Engineer: The target is a polyketide cyclase from Actinomycetes, possibly just one domain of it.

Target sequence: MRPGLLARTARLLDGSLTLRAHGGVDAATAWRRYDELALWPRWAPHLRRVDSDAATLTAGGRGRVRGPFGVTARFAVVAVDHDRRRWTWRVRSGPLAVVLEHGVDRGPDGAGSRTWLTMRGPYPALLGYAPLAWWALHRLVSRPRLPGTAA

Starting minibinder, 91 residues: QDDDDDIEIFIDDDGDFTFVISADFLERLLNNHDDLEKLLRIFAVGNFFFADAFLKNDDDDDEDLEAFNRMWQAIVQILLALYRAARRRRR

Predicted structure:
Amino acid sequence: MRPGLLARTARLLDGSLTLRAHGGVDAATAWRRYDELALWPRWAPHLRRVDSDAATLTAGGRGRVRGPFGVTARFAVVAVDHDRRRWTWRVRSGPLAVVLEHGVDRGPDGAGSRTWLTMRGPYPALLGYAPLAWWALHRLVSRPRLPGTAA
Amino acid sequence: QDDDDDIEIFIDDDGDFTFVISADFLERLLNNHDDLEKLLRIFAVGNFFFADAFLKNDDDDDEDLEAFNRMWQAIVQILLALYRAARRRRR
């Protein structure tokens, strides 16, 4: 089921935007913070609640994220590669749809971590989200401990 | 290959944001005055709402909130400069 009426404007609004952050959290811990959905509100300041049919990143997994002001978005996890520490998901909120690709790499000399997020979708939505998304990435790689994490 | 993005944003060690915008995307923005105006309105309204939403975070987030505000303001300043440049091209 595809509305064909939106095709004429998608070309003018399409864009891609990449955010990068690095910090002292080791790569395995940073990846776990992506992989365990219950942790998302602990490092992503704009996410108040995550509801999903899976507790960890699972290809085909679906759910909903809830933020401030009652903002809600539905998501589907497209792909997860635990060995390369990459994952892709699709997020929709009303007429807005964005595809997001994430990765985690080791920092220089194996210390700490680097994370990135490449978003594809309408560039006004990408620019509007970028400060919140960057803030979340920064916390994911820079906060040494999350409250309530196992021990 | 990863450098084919329209926009790349990262922060240096001094806390300054760097925006890399492809030449093709820059021309798209400069030729679309109405789109720039819409973006400016979105960011002007959003600034007030986001500031209130994040005041409820605990004190551990103050440095992160300052970085967020700097990025927001940097985007506003870039959009304003592009908007003024785009208006000059239309005349």
């Amino acid at each position: 089921m595809r509305p064909g009426l939106l095709a004429r404007t998608a070309r003018l609004l399409d864009g891609s935007l990449t955010l990068r952050a690095h910090g002292g959290v080791d790569a395995a811990t940073a990846w776990r913070r992506y992989d365990e959905l219950a942790l998302w509100p602990r490092w992503a300041p704009h996410l108040r609640r995550v509801d999903s049919d899976a507790a960890t990143l699972t290809a085909g997994g679906r759910g909903r994220v809830r933020g401030p002001f009652g903002v809600t978005a539905r998501f589907a996890v497209v792909a997860v590669d635990h060995d390369r520490r990459r994952w892709t998901w699709r997020v929709r909120s009303g007429p807005l749809a964005v595809v997001l690709e994430h990765g985690v790499d080791r920092g220089p000399d194996g210390a700490g971590s680097r994370t990135w997020l490449t978003m594809r979708g309408p560039y006004p939505a990408l620019l509007g989200y970028a400060p919140l998304a960057w803030w979340a990435l920064h916390r994911l790689v820079s906060r040494p401990r999350l409250p309530g994490t196992a021990a | 290959q990863d450098d084919d993005d329209d926009i790349e944003i990262f922060i240096d060690d001094d806390g300054d944001f760097t925006f890399v915008i492809s030449a093709d995307f820059l021309e798209r923005l400069l030729n679309n005055h109405d789109d720039l105006e819409k973006l400016l309105r979105i960011f002007a309204v959003g600034n007030f709402f986001f500031a209130d939403a994040f005041l409820k975070n605990d004190d551990d987030d103050d440095e992160d909130l300052e970085a967020f505000n700097r990025m927001w303001q940097a985007i506003v300043q870039i959009l304003l400069a592009l908007y003024r440049a785009a208006r000059r091209r239309r005349r």

Where do they meet?

Analyst: The binder's first strand pairs with the target strand spanning S16 to R20, while its helices cover the target's helical stretch from Y123 to R139. All structures and binding changes here are computed, and no measurement confirms them.

Engineer: What do binder substitutions D6N, I9T, L65I and A67E do?

Analyst: This mutant ranks far worse than the start. It has no reliable pose, so explanations are tentative, but polar side chains replace I9, which lay against target L17 and L19, and A67, which touched target W134.

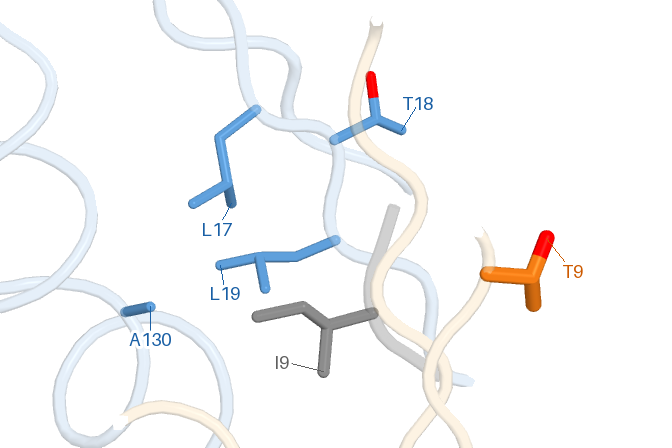
I9T overlaid on the earlier pose near target L17 and L19, with the old side chain gray, the new orange and target residues blue. Each close-up shows one of several predicted models, with close polar atoms joined by dashes; some don't hold up in repeat predictions, and the text doesn't count them.

Engineer: What about D5S, L29F, D34E and W72F?

Analyst: Computed binding goes up, making this the incumbent, the base for further substitutions. The larger F29 adds target L13 to its Y123 contact, which may help. S5 keeps the hydrogen bond to target T18, F72 still meets target P131, and E34 has no steady partner.

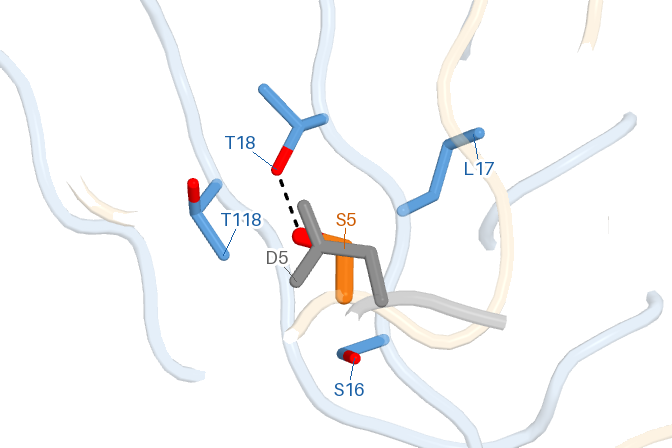
D5S near target S16, L17 and T18.

Engineer: And D2P, F25V and L39I?

Analyst: The mutant is predicted to bind more tightly and becomes the incumbent. P2 rests on target W116 and T118, where aspartate made little contact. V25 keeps target Y123 but loses L13, and I39 trades target Y123 for L127. Their individual contributions cannot be separated.

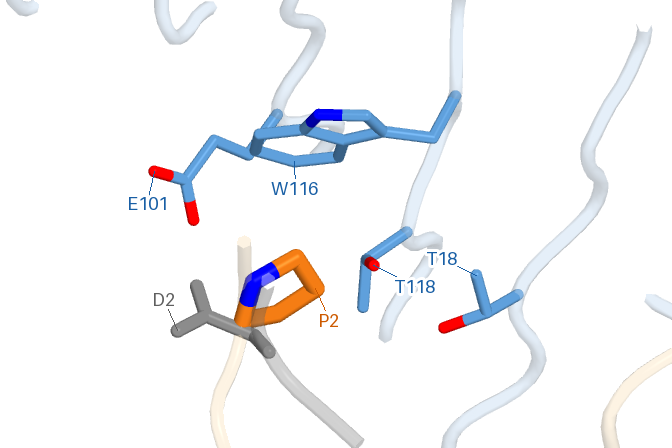
D2P near target W116 and T118.

Engineer: How do D6Y, I7N, F43I and A53V fare?

Analyst: Predicted affinity is far lower. Y6 loses the hydrogen bonds to target S16. N7 bonds to target Y123 but abandons strand pairing and nonpolar packing, and I43 hardly reaches target L127 and G128. Both strand and helix seem to loosen.

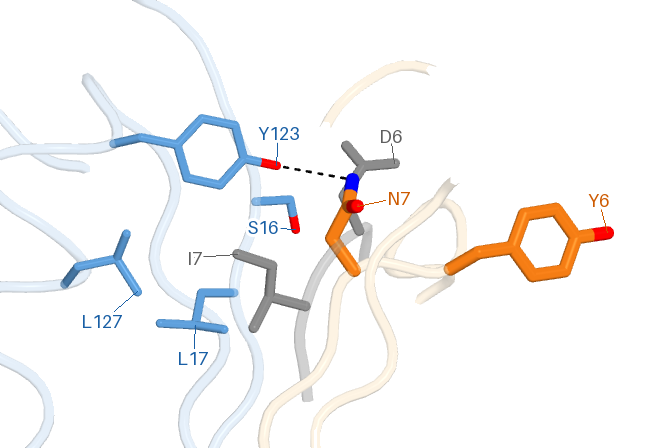
I7N and D6Y near target S16, L17, Y123 and L127.

Engineer: What happens with Q1W, I39L, A53L and N57E?

Analyst: Computed binding goes down sharply. W1 adds contacts with target R20 and R114, but L39 slips off target P124, L53 finds little to touch, and E57 loses the hydrogen bond to target R139. Those losses may outweigh the gain.

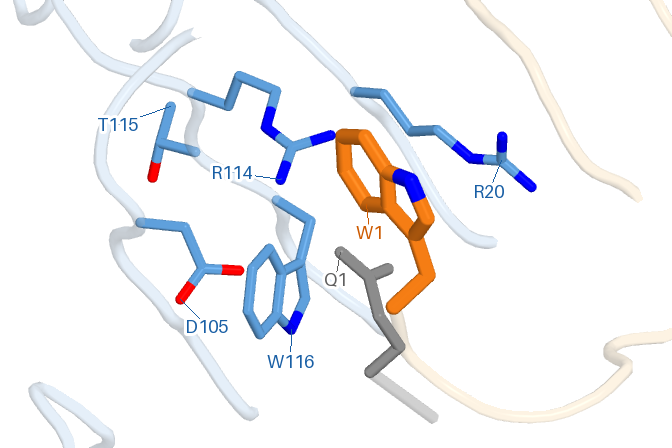
Q1W near target R20, R114 and W116.

Engineer: And Q1S, I42T and G46F?

Analyst: This set ranks better and is carried forward. F46 covers target G128 and Y129, where glycine had no steady contact, plausibly burying more surface. S1 exchanges packing on target W116 for a backbone hydrogen bond to E101, while T42 stays on target P124.

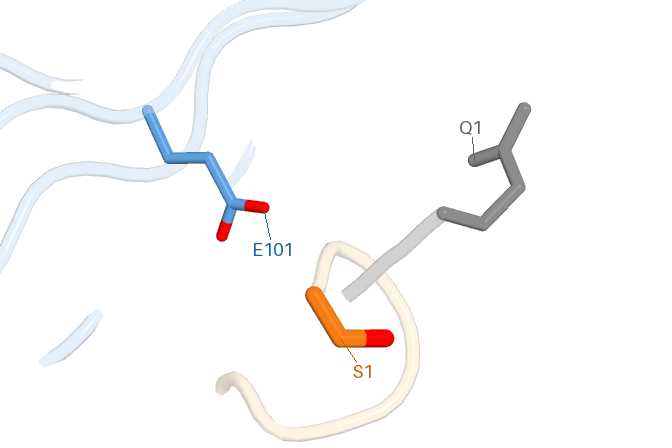
Q1S near target E101, with the old binder overlaid on the new pose.

Engineer: What do N47K, D64P and M71L do?

Analyst: They are predicted to weaken binding. L71 adds target P131, and K47 has no steady partner. Proline cannot reproduce D64's hydrogen bonds to target W135 and H138 or its salt bridge to R143, a possible cause.

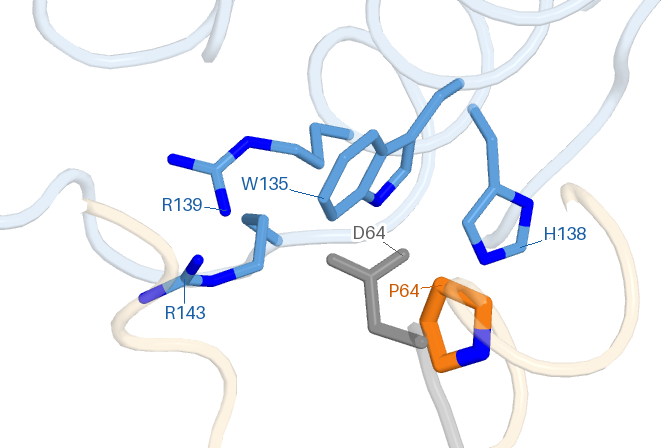
D64P near target W135, H138 and R143.

Engineer: What about F10L, K38R, F50Y and M71F?

Analyst: Predicted affinity is about the same, so the incumbent stays. Y50's hydroxyl bonds to the backbone of target G128, and F71 spreads onto target L19, A130 and P131. However, L10 nearly leaves target R20, and binder F72 and I75 lose target P131, so the changes may cancel.

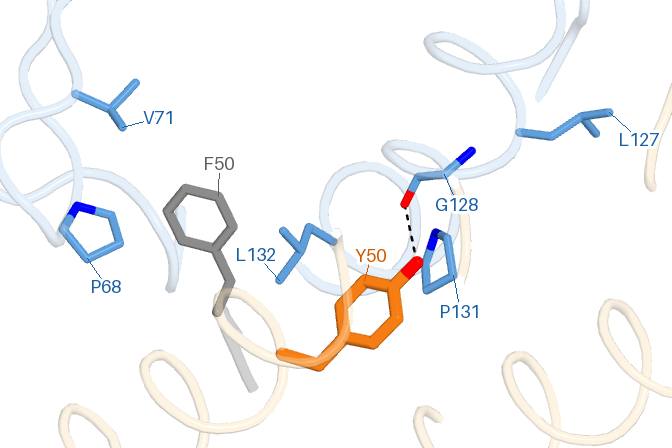
F50Y near target G128, P131 and L132.

Engineer: How about I7S, D61E and D64P?

Analyst: The mutant ranks far worse. S7 keeps strand pairing and adds hydrogen bonds, but no longer packs against target L17 and Y123, suggesting this spot needs a hydrocarbon side chain. P64 again sheds polar contacts, though E61 gains a salt bridge to target R143.

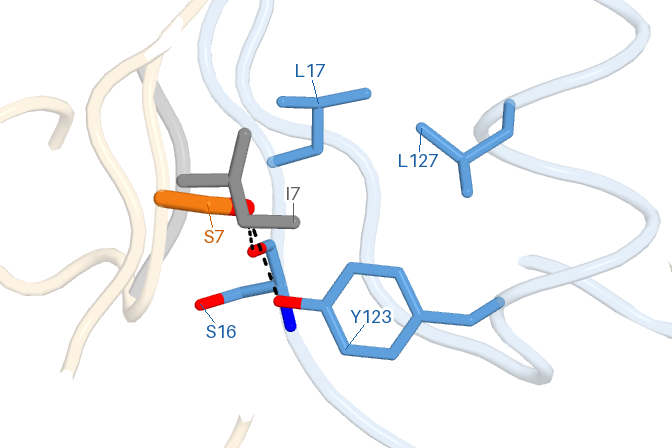
I7S near target S16, L17 and Y123.

Engineer: And F10M, F29Y and F50D?

Analyst: Computed binding goes down steeply. M10 keeps target R20, but Y29 loses target L127, and D50 leaves target P68 and L132. A short, charged side chain probably suits that nonpolar patch poorly.

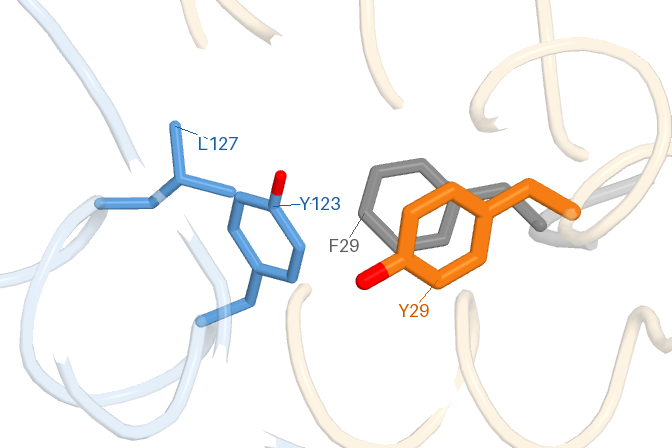
F29Y near target Y123 and L127.

Engineer: What comes of P2L, D6E, I11F and V25H?

Analyst: The mutant is predicted to bind much more weakly. H25 gains target L13 and D14, but L2, E6 and F11 lose their respective target partners W116, S16 and W134. The pose also shifts, obscuring which change matters.

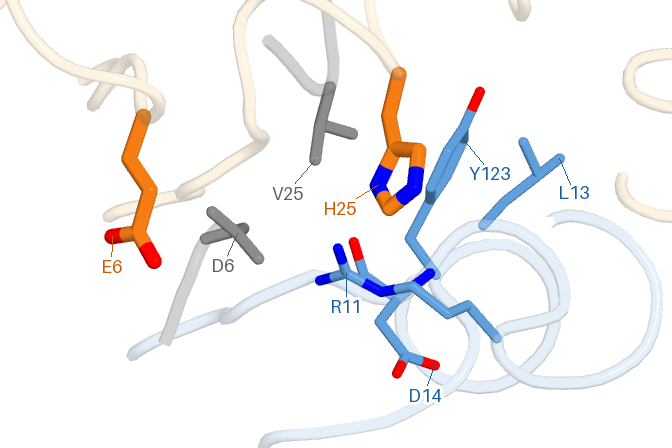
V25H and D6E near target L13, D14 and Y123, with the old binder overlaid on the new pose.

Engineer: And E8K, F54V and F68P?

Analyst: Predicted affinity is higher, giving a new incumbent. The contacts don't readily explain it: K8 forfeits the salt bridge to target R20, and P68 loses target P131 and L132. Both V54 and P68 keep target W135, which binder F50 and N57 now also reach, so smaller side chains may allow repacking.

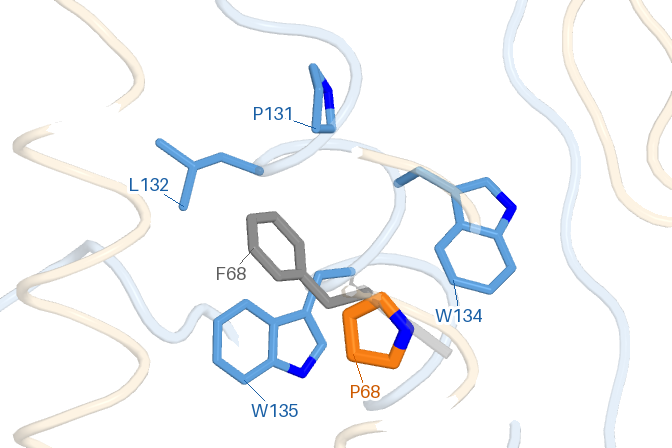
F68P near target P131, L132 and W135.

Engineer: What do P2R, K38E and F43Y do?

Analyst: Computed binding is essentially unchanged, and they are not kept. R2 preserves the contacts with target T18 and W116, E38 settles against target P124, and Y43's ring covers target L127, G128 and P131 as phenylalanine did.

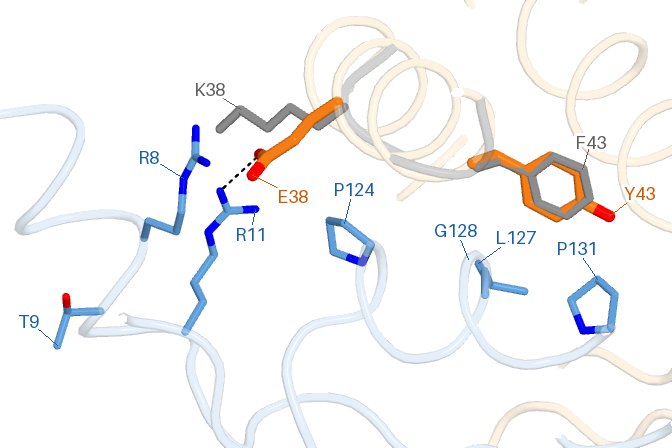
F43Y and K38E near target P124, L127, G128 and P131.

Engineer: What about I7V, E63W and M71L?

Analyst: This mutant ranks worse. V7 keeps strand pairing but, one carbon shorter, misses target L127. W63 loses glutamate's salt bridges to target R139 and R143 and its hydrogen bond to W135. Either loss could outweigh L71's added contact with target P131.

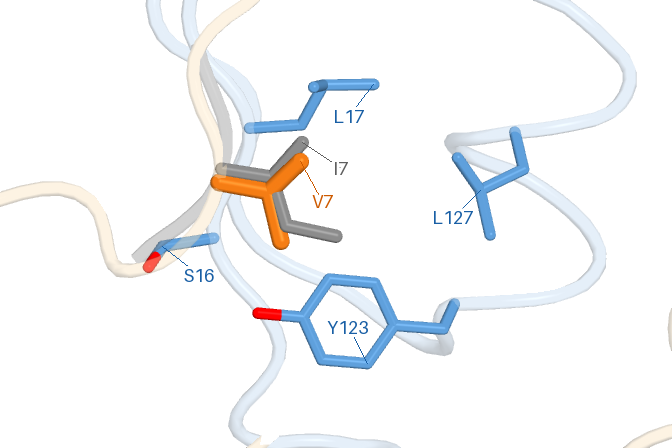
I7V near target L17, Y123 and L127.

Engineer: How do V25Y, D52Q and E63W fare?

Analyst: They are predicted to weaken binding greatly. Y25 touches only target Y123, as valine did, and Q52 loses the salt bridge to target R48. W63 lies against target W135 and R139 here, but forms no salt bridges. Removing two acids facing arginines is a plausible cause.

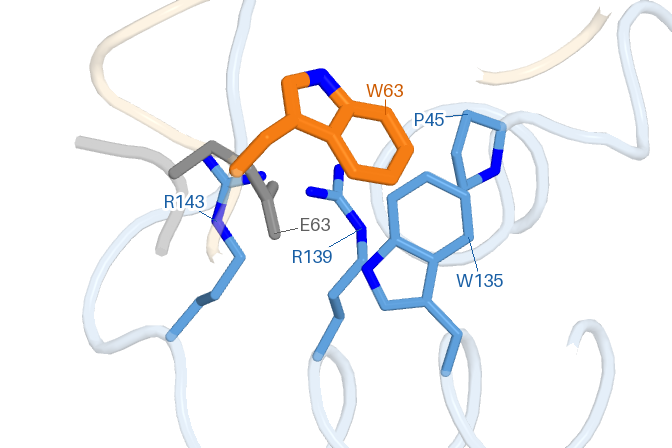
E63W near target W135, R139 and R143.

Engineer: And I7P, I11K, F43Y and F48L?

Analyst: Predicted affinity is much lower. Proline lacks a backbone NH, and P7 loses pairing with target S16 along with packing on L17, Y123 and L127. K11 brings a charge beside target W134. Y43 and L48 barely alter their contacts, so suspicion falls on the strand.

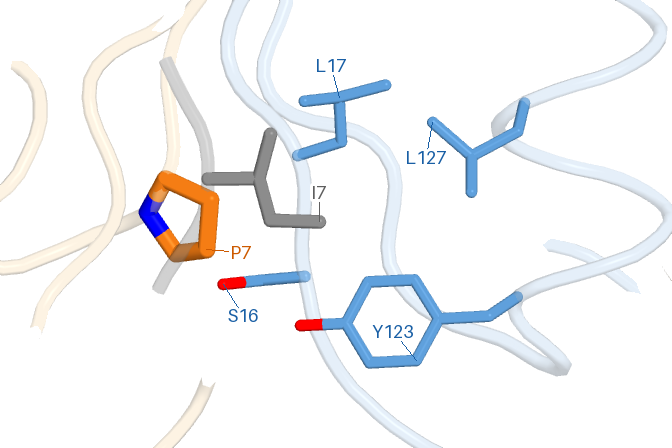
I7P near target S16, L17, Y123 and L127.

Engineer: Which design is best overall, and what does this target want?

Analyst: The incumbent from E8K, F54V and F68P, which is predicted to bind far more tightly than the start.

Final sequence: SPDDSDIKIFIDDDGDFTFVISADVLERFLNNHEDLEKILRTFAVFNFFFADAVLKNDDDDDEDLEAPNRMFQAIVQILLALYRAARRRRR

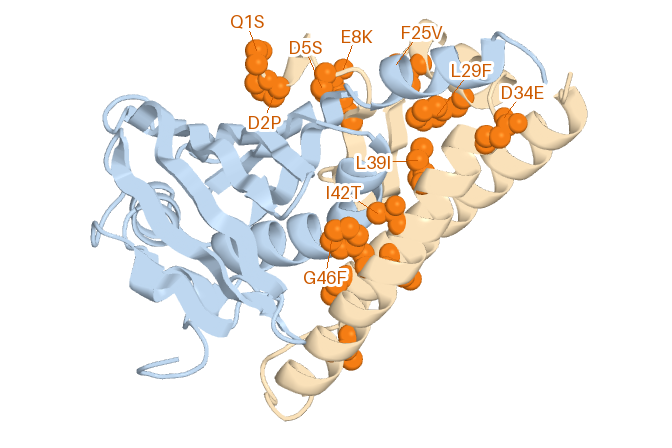
The final complex, target pale blue and binder pale orange, with side chains that differ from the start as orange spheres.

Analyst: Substitutions always come in groups, so each preference is an inference. The predictions favor a binder strand paired with target S16 to R20, with D6 hydrogen bonding to target S16 and isoleucines at 7, 9 and 11 covering target L17, L19, L127 and W134.

On the binder's helices, they favor nonpolar V25, F29 and I39 around target Y123, and aromatic rings at 43, 46 and 50 along target L127 to W135. Tyrosine appears tolerated at 43 and 50, and compact side chains suffice at 54 and 68. At the rim, they favor acids facing target arginines: D52 for R48, and E63 for R139 and R143.

They disfavor polar residues or proline in place of the strand's isoleucines, aspartate at 50 and removal of those rim acids. Mutants with a larger residue at 53 or proline at 64 also rank worse.